Substitutions in a minibinder against a Cro/CI family regulator

The target is a Cro/CI family transcriptional regulator from Enterobacterales.

Target sequence: MTRLTLHQYVALHGQEKTAKALGVYQSAICKALKTARQITVTVYPDGEVKAEEIKPFPNQRHQANFAA

Starting binder sequence: SFYEALAEIAIEKGMNKFLRDVDQGKYDKEDFTEEVVGQDEFLVMLALGYAMDYVNENTNLSLSERMEVSELATEVAKLRIKSFRKSLKKRLQ

The predicted pose of the binder on its target:
Amino acid sequence: MTRLTLHQYVALHGQEKTAKALGVYQSAICKALKTARQITVTVYPDGEVKAEEIKPFPNQRHQANFAA
Amino acid sequence: SFYEALAEIAIEKGMNKFLRDVDQGKYDKEDFTEEVVGQDEFLVMLALGYAMDYVNENTNLSLSERMEVSELATEVAKLRIKSFRKSLKKRLQ
């Protein structure tokens, strides 16, 4: 089982192969590349490929700004 | 070297293929705002993705060889980015 960022996967396998592996059109790959979306692509030993996006919850910027 | 020549060809073929896909209506042109088209990182990645499609369709490289070609192709795309952006903008007008 191998995990890559979407950018890394595209850099190795190309745009069309990435779209086919994830079951989307190339335009969806293009949209994902233009944003700061945190997409991880997982390649399983049987060749299946899945993608997951990490989104903040809650959607807030509360870092250490409450630290004294 | 062979990988440098391949990277040059792959970027040329990839950029031209993307522009043909735009001409063929595979993309919503509204997705290419001035802000988006002005981002070098985005255009470089787009060109690289298409270039590596060419590499995968026309060669049988190992993973390490693909990584090397990908790094070289990234630099080629950066050198050609202004011409690529201009060609894209012409289609989006």
């Amino acid at each position: 089982m191998t995990r890559l960022t979407l950018h890394q996967y595209v850099a190795l396998h190309g745009q069309e192969k990435t779209a086919k592996a994830l079951g989307v059109y190339q335009s969806a790959i293009c949209k994902a590349l233009k944003t700061a979306r945190q997409i991880t692509v997982t390649v399983y030993p049987d060749g299946e490929v899945k993608a997951e996006e990490i989104k903040p919850f809650p959607n807030q910027r509360h870092q250490a700004n409450f630290a004294a | 070297s062979f990988y440098e020549a391949l990277a040059e060809i792959a970027i040329e073929k990839g950029m031209n293929k993307f522009l043909r896909d735009v001409d063929q209506g595979k993309y919503d042109k509204e997705d290419f705002t001035e802000e988006v088209v002005g981002q070098d990182e985005f255009l470089v990645m787009l060109a690289l993705g298409y270039a590596m499609d060419y590499v995968n369709e026309n060669t049988n490289l190992s993973l390490s060889e693909r990584m090397e070609v990908s790094e070289l192709a990234t630099e080629v795309a950066k050198l050609r980015i202004k011409s690529f952006r201009k060609s894209l903008k012409k289609r989006l007008q």

All structures and binding effects described here are computed predictions, not measurements.

Trial 1. Arg66, in binder helix 4, grazes target Leu12 and His13. Is R66M likely to make the binder stickier? Result: Yes, likely stickier, and this design becomes the incumbent. Met66 only brushes Leu12, but binder Tyr27 gains a hydrogen bond to target Gln15, and binder Met45 now packs against target Ala11. An uncharged side chain may suit the leucine's surroundings better.

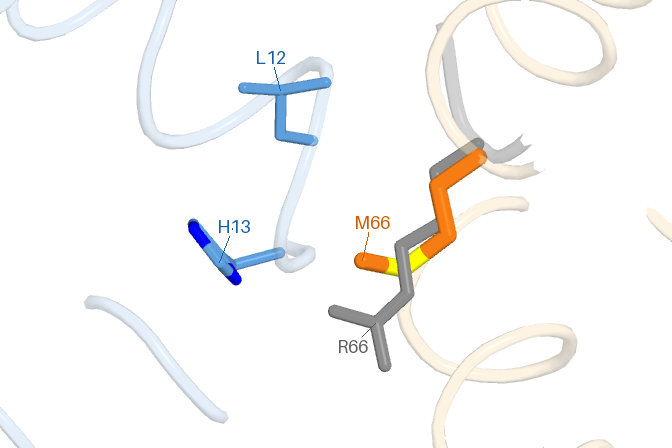
R66M beside target Leu12 and His13, with the old side chain gray, the new one orange and target residues blue. In every panel, a dashed line is a polar contact in that particular model; a bond that most other predictions lack is treated as absent in the text.

Trial 2. In binder helix 3, Leu46 skims target Gln15 and Cys30, while Asp53 lies against target Gly14 to Glu16 and hydrogen-bonds to the backbone from Gln15 to Lys17. Binder Leu63, in helix 4, rests on target Leu12. Would you expect L46M, D53L and L63V to help engagement? Result: No, they should greatly hinder it. No reliable complex emerges. Leucine cannot reproduce the aspartate's hydrogen bonds, which is one possible cause.

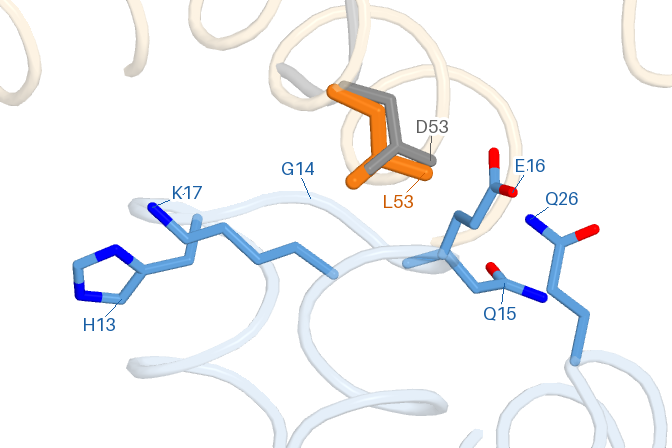
D53L overlaid on the incumbent's pose, near target Gln15, Glu16 and Lys17.

Trial 3. Binder Asn56, in helix 3, touches target His13 and hydrogen-bonds to the backbone of Leu12 and His13. Binder Leu46 makes only light contact. Which way do L46A and N56R shift affinity? Result: Downward; predicted affinity drops sharply. The binder's placement becomes uncertain, perhaps because arginine is too long to keep those bonds.

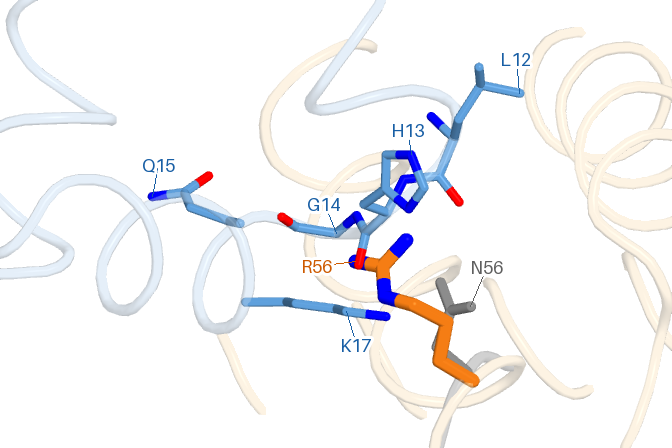
N56R overlaid on the incumbent's pose, near target Leu12 and His13.

Trial 4. Binder Asn56 holds the target backbone, while Met66 brushes target Leu12 and neighboring Met67 packs against it. Are N56Q, M66R and M67L likely to make the binder stickier? Result: No, likely far less sticky. The prediction settles on no dependable pose. Restoring Arg66 undoes the earlier gain, and glutamine's extra length may misplace the amide.

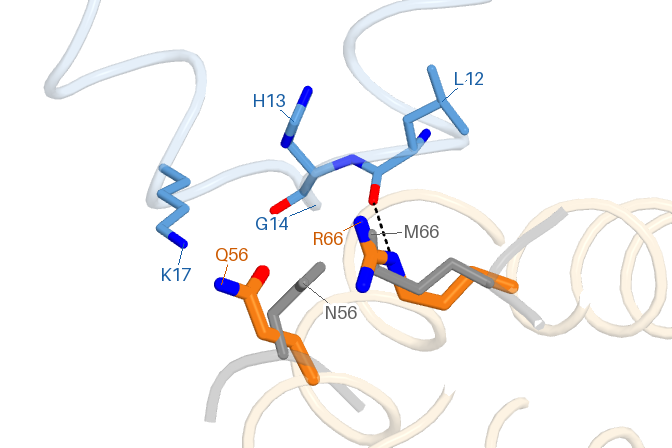
N56Q and M66R near target Leu12 and His13.

Trial 5. Binder loop residue Tyr27 hydrogen-bonds to target Gln15 and covers Ser27 and Cys30. In binder helix 3, Phe42 sits against target Cys30, Leu33 and Lys34, and Tyr50 against target Gln15. Should Y27E, F42L and Y50T help engagement? Result: No, they should hinder it severely. No convincing complex forms. Removing these aromatic rings together probably costs too much packing.

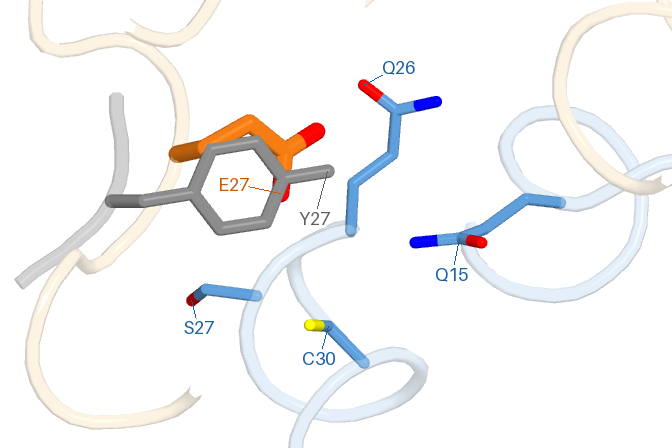
Y27E overlaid on the incumbent's pose, near target Gln15, Ser27 and Cys30.

Trial 6. Binder loop residue Phe32 leans on target Cys30. In binder helix 3, Gly49 makes a backbone-to-backbone hydrogen bond with target Gln15, which Tyr50 also touches. Predict how F32L, G49H and Y50V shift affinity. Result: Downward; affinity likely falls steeply. The pose is unreliable. Histidine may not fit where the backbones approach so closely, though its effect is not isolated.

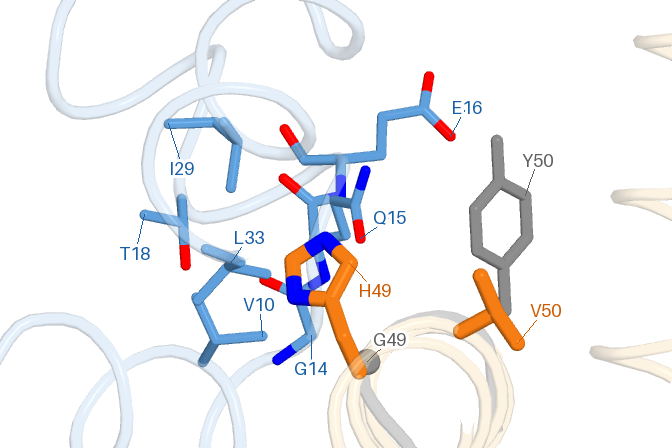
G49H and Y50V overlaid on the incumbent's pose, near target Gly14, Gln15 and Glu16.

Trial 7. Binder Tyr27 and Tyr50 both meet target Gln15, and Tyr27 also covers target Ser27 and Cys30. Are Y27R and Y50F likely to make the binder stickier? Result: No, likely much less sticky. The binder has no trustworthy placement. Phenylalanine keeps a ring at position 50, so suspicion falls more on the flexible, charged arginine.

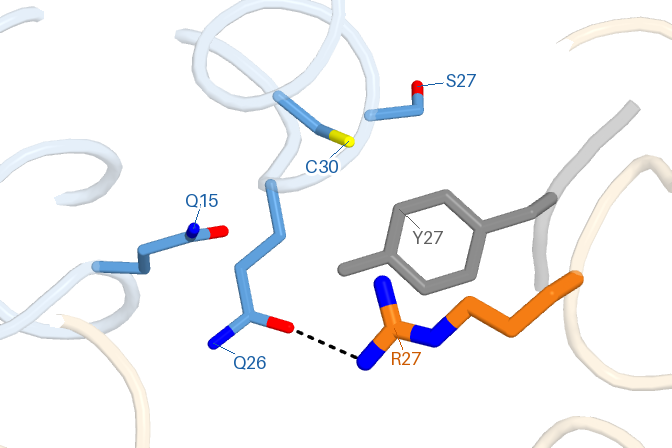
Y27R near target Gln15, Ser27 and Cys30.

Trial 8. Binder Tyr27 bonds to target Gln15, binder Asn56 to the target backbone, and binder Met67 rests on target Leu12. Would you expect Y27F, N56R and M67L to help engagement? Result: No, they should hinder it badly. The complex cannot be placed with confidence. Phenylalanine lacks tyrosine's hydrogen-bonding hydroxyl, but both other substitutions appeared in earlier setbacks, so the cause is unresolved.

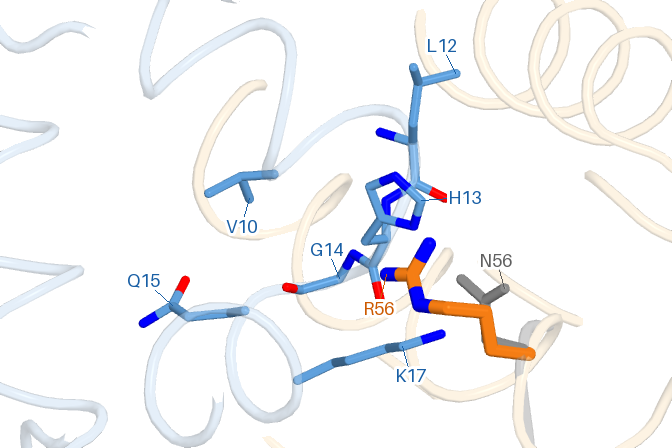
N56R overlaid on the incumbent's pose, near target Leu12, His13 and Lys17.

Trial 9. Binder Phe42 spans target Cys30, Leu33 and Lys34, while binder Leu46 skims target Gln15 and Cys30. Which way do F42I and L46Q shift affinity? Result: Downward; affinity likely drops. Ile42 reaches only Lys34. Gln46 packs against Cys30 and hydrogen-bonds to its backbone, and binder Phe32 picks up Lys34, but these gains apparently do not repay the lost ring.

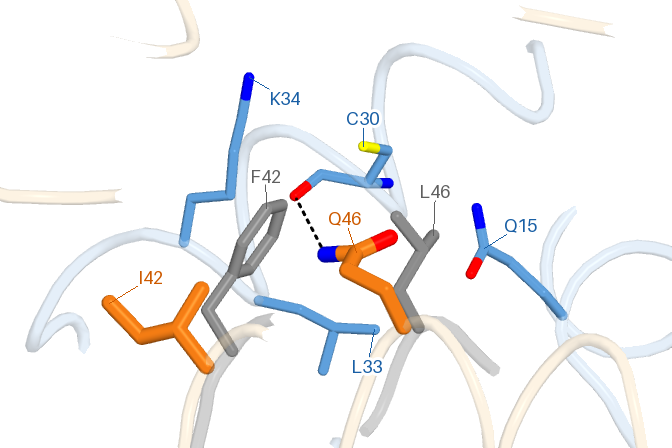
F42I and L46Q near target Cys30, Leu33 and Lys34.

Trial 10. Binder Asp53 grips the target backbone, yet both it and Glu57, also in helix 3, sit near the like-charged target Glu16. Binder Met66 grazes target Leu12. Are D53N, E57R and M66F likely to make the binder stickier? Result: No, likely far less sticky. No credible pose remains. Any relief from repulsion may be outweighed by asparagine accepting backbone hydrogen bonds less well, or by arginine approaching target Lys17.

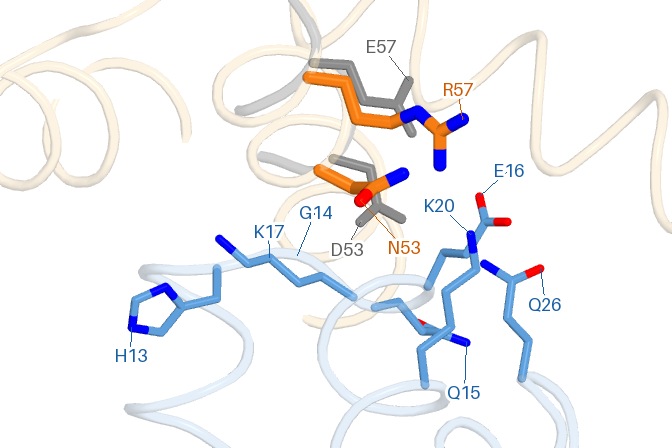
D53N and E57R overlaid on the incumbent's pose, near target Glu16, Lys17 and Lys20.

Trial 11. Along binder helix 3, Leu46 skims target Cys30, Met52 packs against target Leu12, and Asp53 bonds to the target backbone. Should L46V, M52L and D53E help engagement? Result: No, they should hinder it greatly. The docking is again uncertain. Glutamate preserves the charge but reaches farther, so length may matter at position 53, although the accompanying substitutions could be responsible.

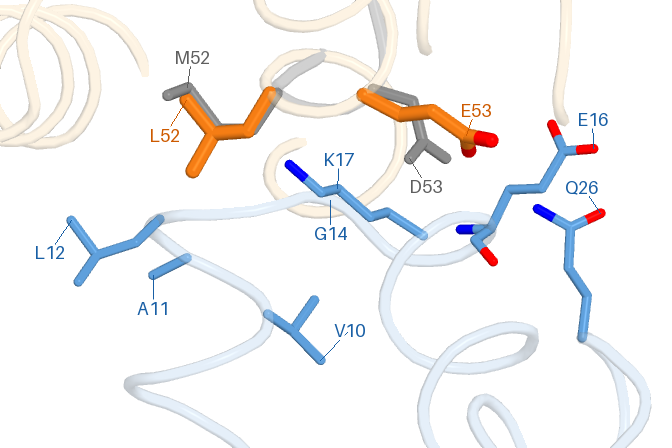
D53E and M52L overlaid on the incumbent's pose, near target Leu12, Glu16 and Lys17.

Trial 12. Binder loop residue Asp31 forms salt bridges with target Lys31 and Lys34, and binder Phe42 covers target Cys30, Leu33 and Lys34. Predict how D31I and F42V shift affinity. Result: Downward; affinity likely plunges. No dependable complex is found. Isoleucine cannot pair with the lysines, and valine probably covers too little of the patch.

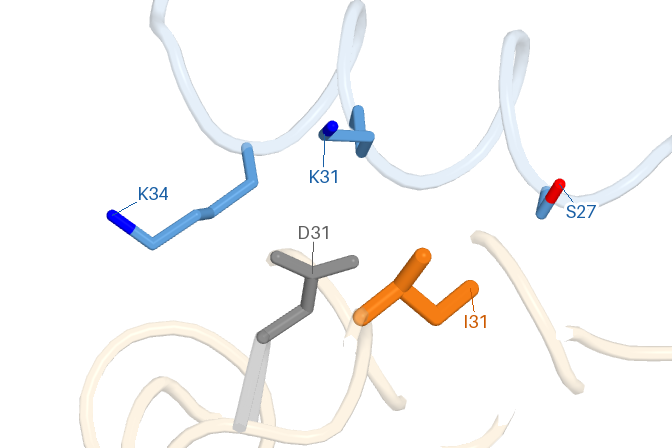
D31I near target Lys31 and Lys34.

Trial 13. Binder Gln39, in a loop, just reaches target Lys34. Is Q39K likely to make the binder stickier? Result: No, likely about unchanged, and the incumbent stays. Lys39 makes the same glancing contact, suggesting that this position is too peripheral for the added charge to matter.

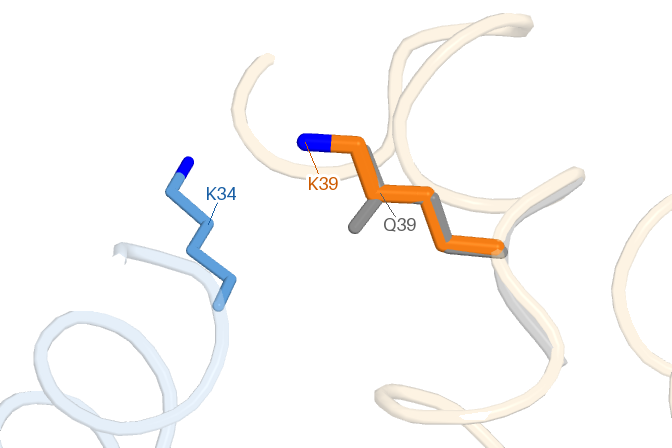
Q39K near target Lys34.

Trial 14. Val36, in binder helix 2, rests on target Lys34, and binder Glu57 lies near the like-charged target Glu16. Would you expect V36A and E57D to help engagement? Result: Yes, they should help, and both enter the incumbent. Ala36 keeps the Lys34 contact, while the shorter Asp57 forms a salt bridge with target Lys17. Trading repulsion for attraction plausibly explains the gain, though neither substitution is tested alone.

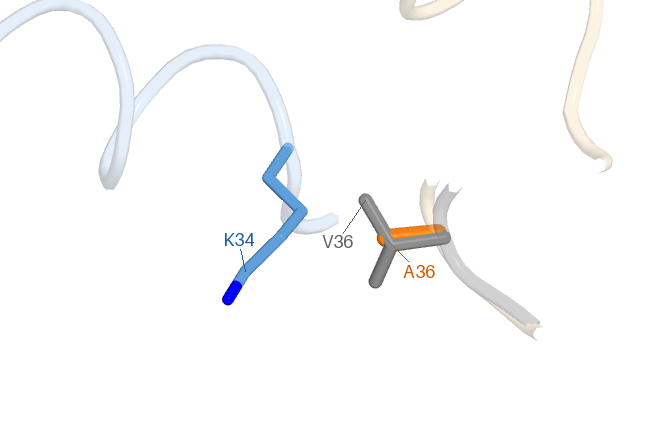
V36A near target Lys34.

Trial 15. In binder helix 3, Glu41 has no lasting target contact, Leu46 now packs against target Cys30, and Tyr50 lies against target Gln15 and Gln26, hydrogen-bonding to the latter. Which way do E41N, L46N and Y50N shift affinity? Result: Upward; affinity likely rises, and all three join the incumbent. Asn46 hydrogen-bonds to Gln15, Asn50 only brushes it, and Asn41 grazes target His7. Binder Asp21 now bonds to Gln26, and binder Asp28 forms a salt bridge with target Lys31. Smaller polar side chains may let the binder settle into these contacts.

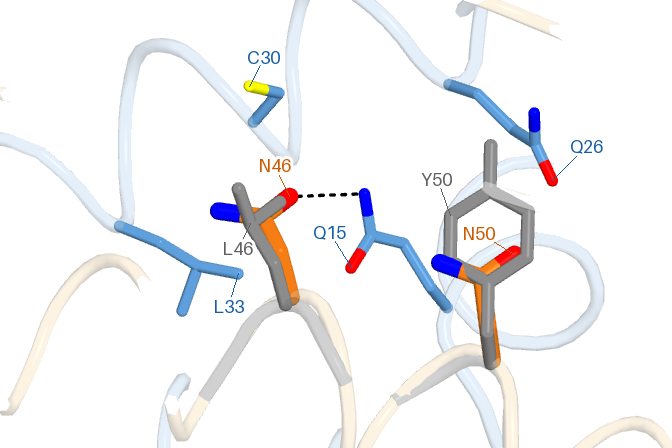
L46N and Y50N near target Gln15, Gln26 and Cys30.

Trial 16. Binder Tyr27 hydrogen-bonds to target Gln15 and now covers target Gln26, Ser27 and Cys30. Is Y27R alone likely to make the binder stickier? Result: No, likely far less sticky. This substitution by itself leaves no reliable pose, supporting the suspicion from trial 7. Arginine probably cannot match the ring's fit.

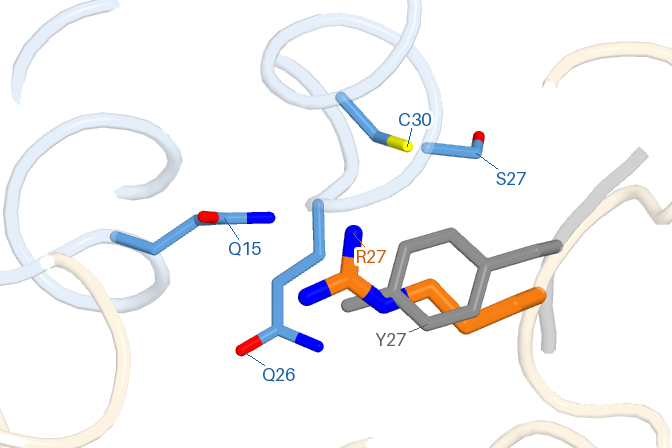
Y27R overlaid on the incumbent's pose, near target Gln15, Gln26, Ser27 and Cys30.

Trial 17. Binder loop residue Asp28 pairs with target Lys31. Should D28K help engagement? Result: No, it should hinder it. Lys28 finds no stable partner, binder Asp31 loses its own bridge to Lys31, and binder Met52 leaves target Leu12. Binder Tyr27 gains a hydrogen bond to target Gln26, but the charge reversal apparently costs more.

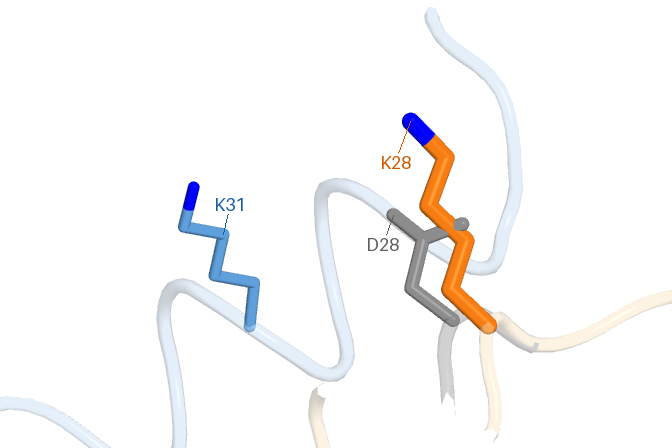
D28K near target Lys31.

The best design is the incumbent from trial 15, carrying V36A, E41N, L46N, Y50N, E57D and R66M. It is predicted to bind far better than the starting design, with a confidently modelled interface.

Final binder sequence: SFYEALAEIAIEKGMNKFLRDVDQGKYDKEDFTEEAVGQDNFLVMNALGNAMDYVNDNTNLSLSEMMEVSELATEVAKLRIKSFRKSLKKRLQ

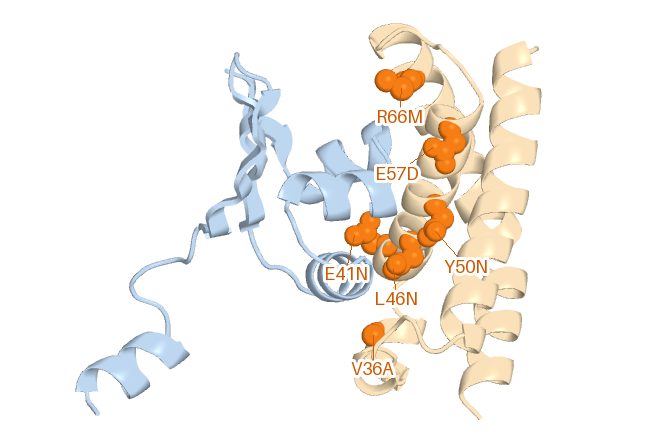
The final complex, with the target pale blue, the binder pale orange and side chains that differ from the start as orange spheres.

The predictions favor aromatic residues around target Cys30, namely binder Tyr27, Phe32 and Phe42, with the clearest evidence for Tyr27. They favor acids facing the target's lysines: binder Asp28 and Asp31 at Lys31 and Lys34, and binder Asp57 at Lys17. Target Gln15 and Gln26 take polar partners, supplied by binder Tyr27, Asn46 and Asp21, and no ring is needed at binder position 50.

Binder Gly49, Asp53 and Asn56 hydrogen-bond to the target backbone from Leu12 to Lys17 and seem best kept short, although they were changed only in combinations. Nonpolar binder residues Met45, Leu48, Met52, Leu63 and Met67 cover the target's Val10 to Leu12 patch, beside which Met66 is preferred to arginine. The predictions argue against arginine at binder position 27, lysine at 28 and, less conclusively, smaller aliphatic residues at 42 or added bulk at the backbone contacts.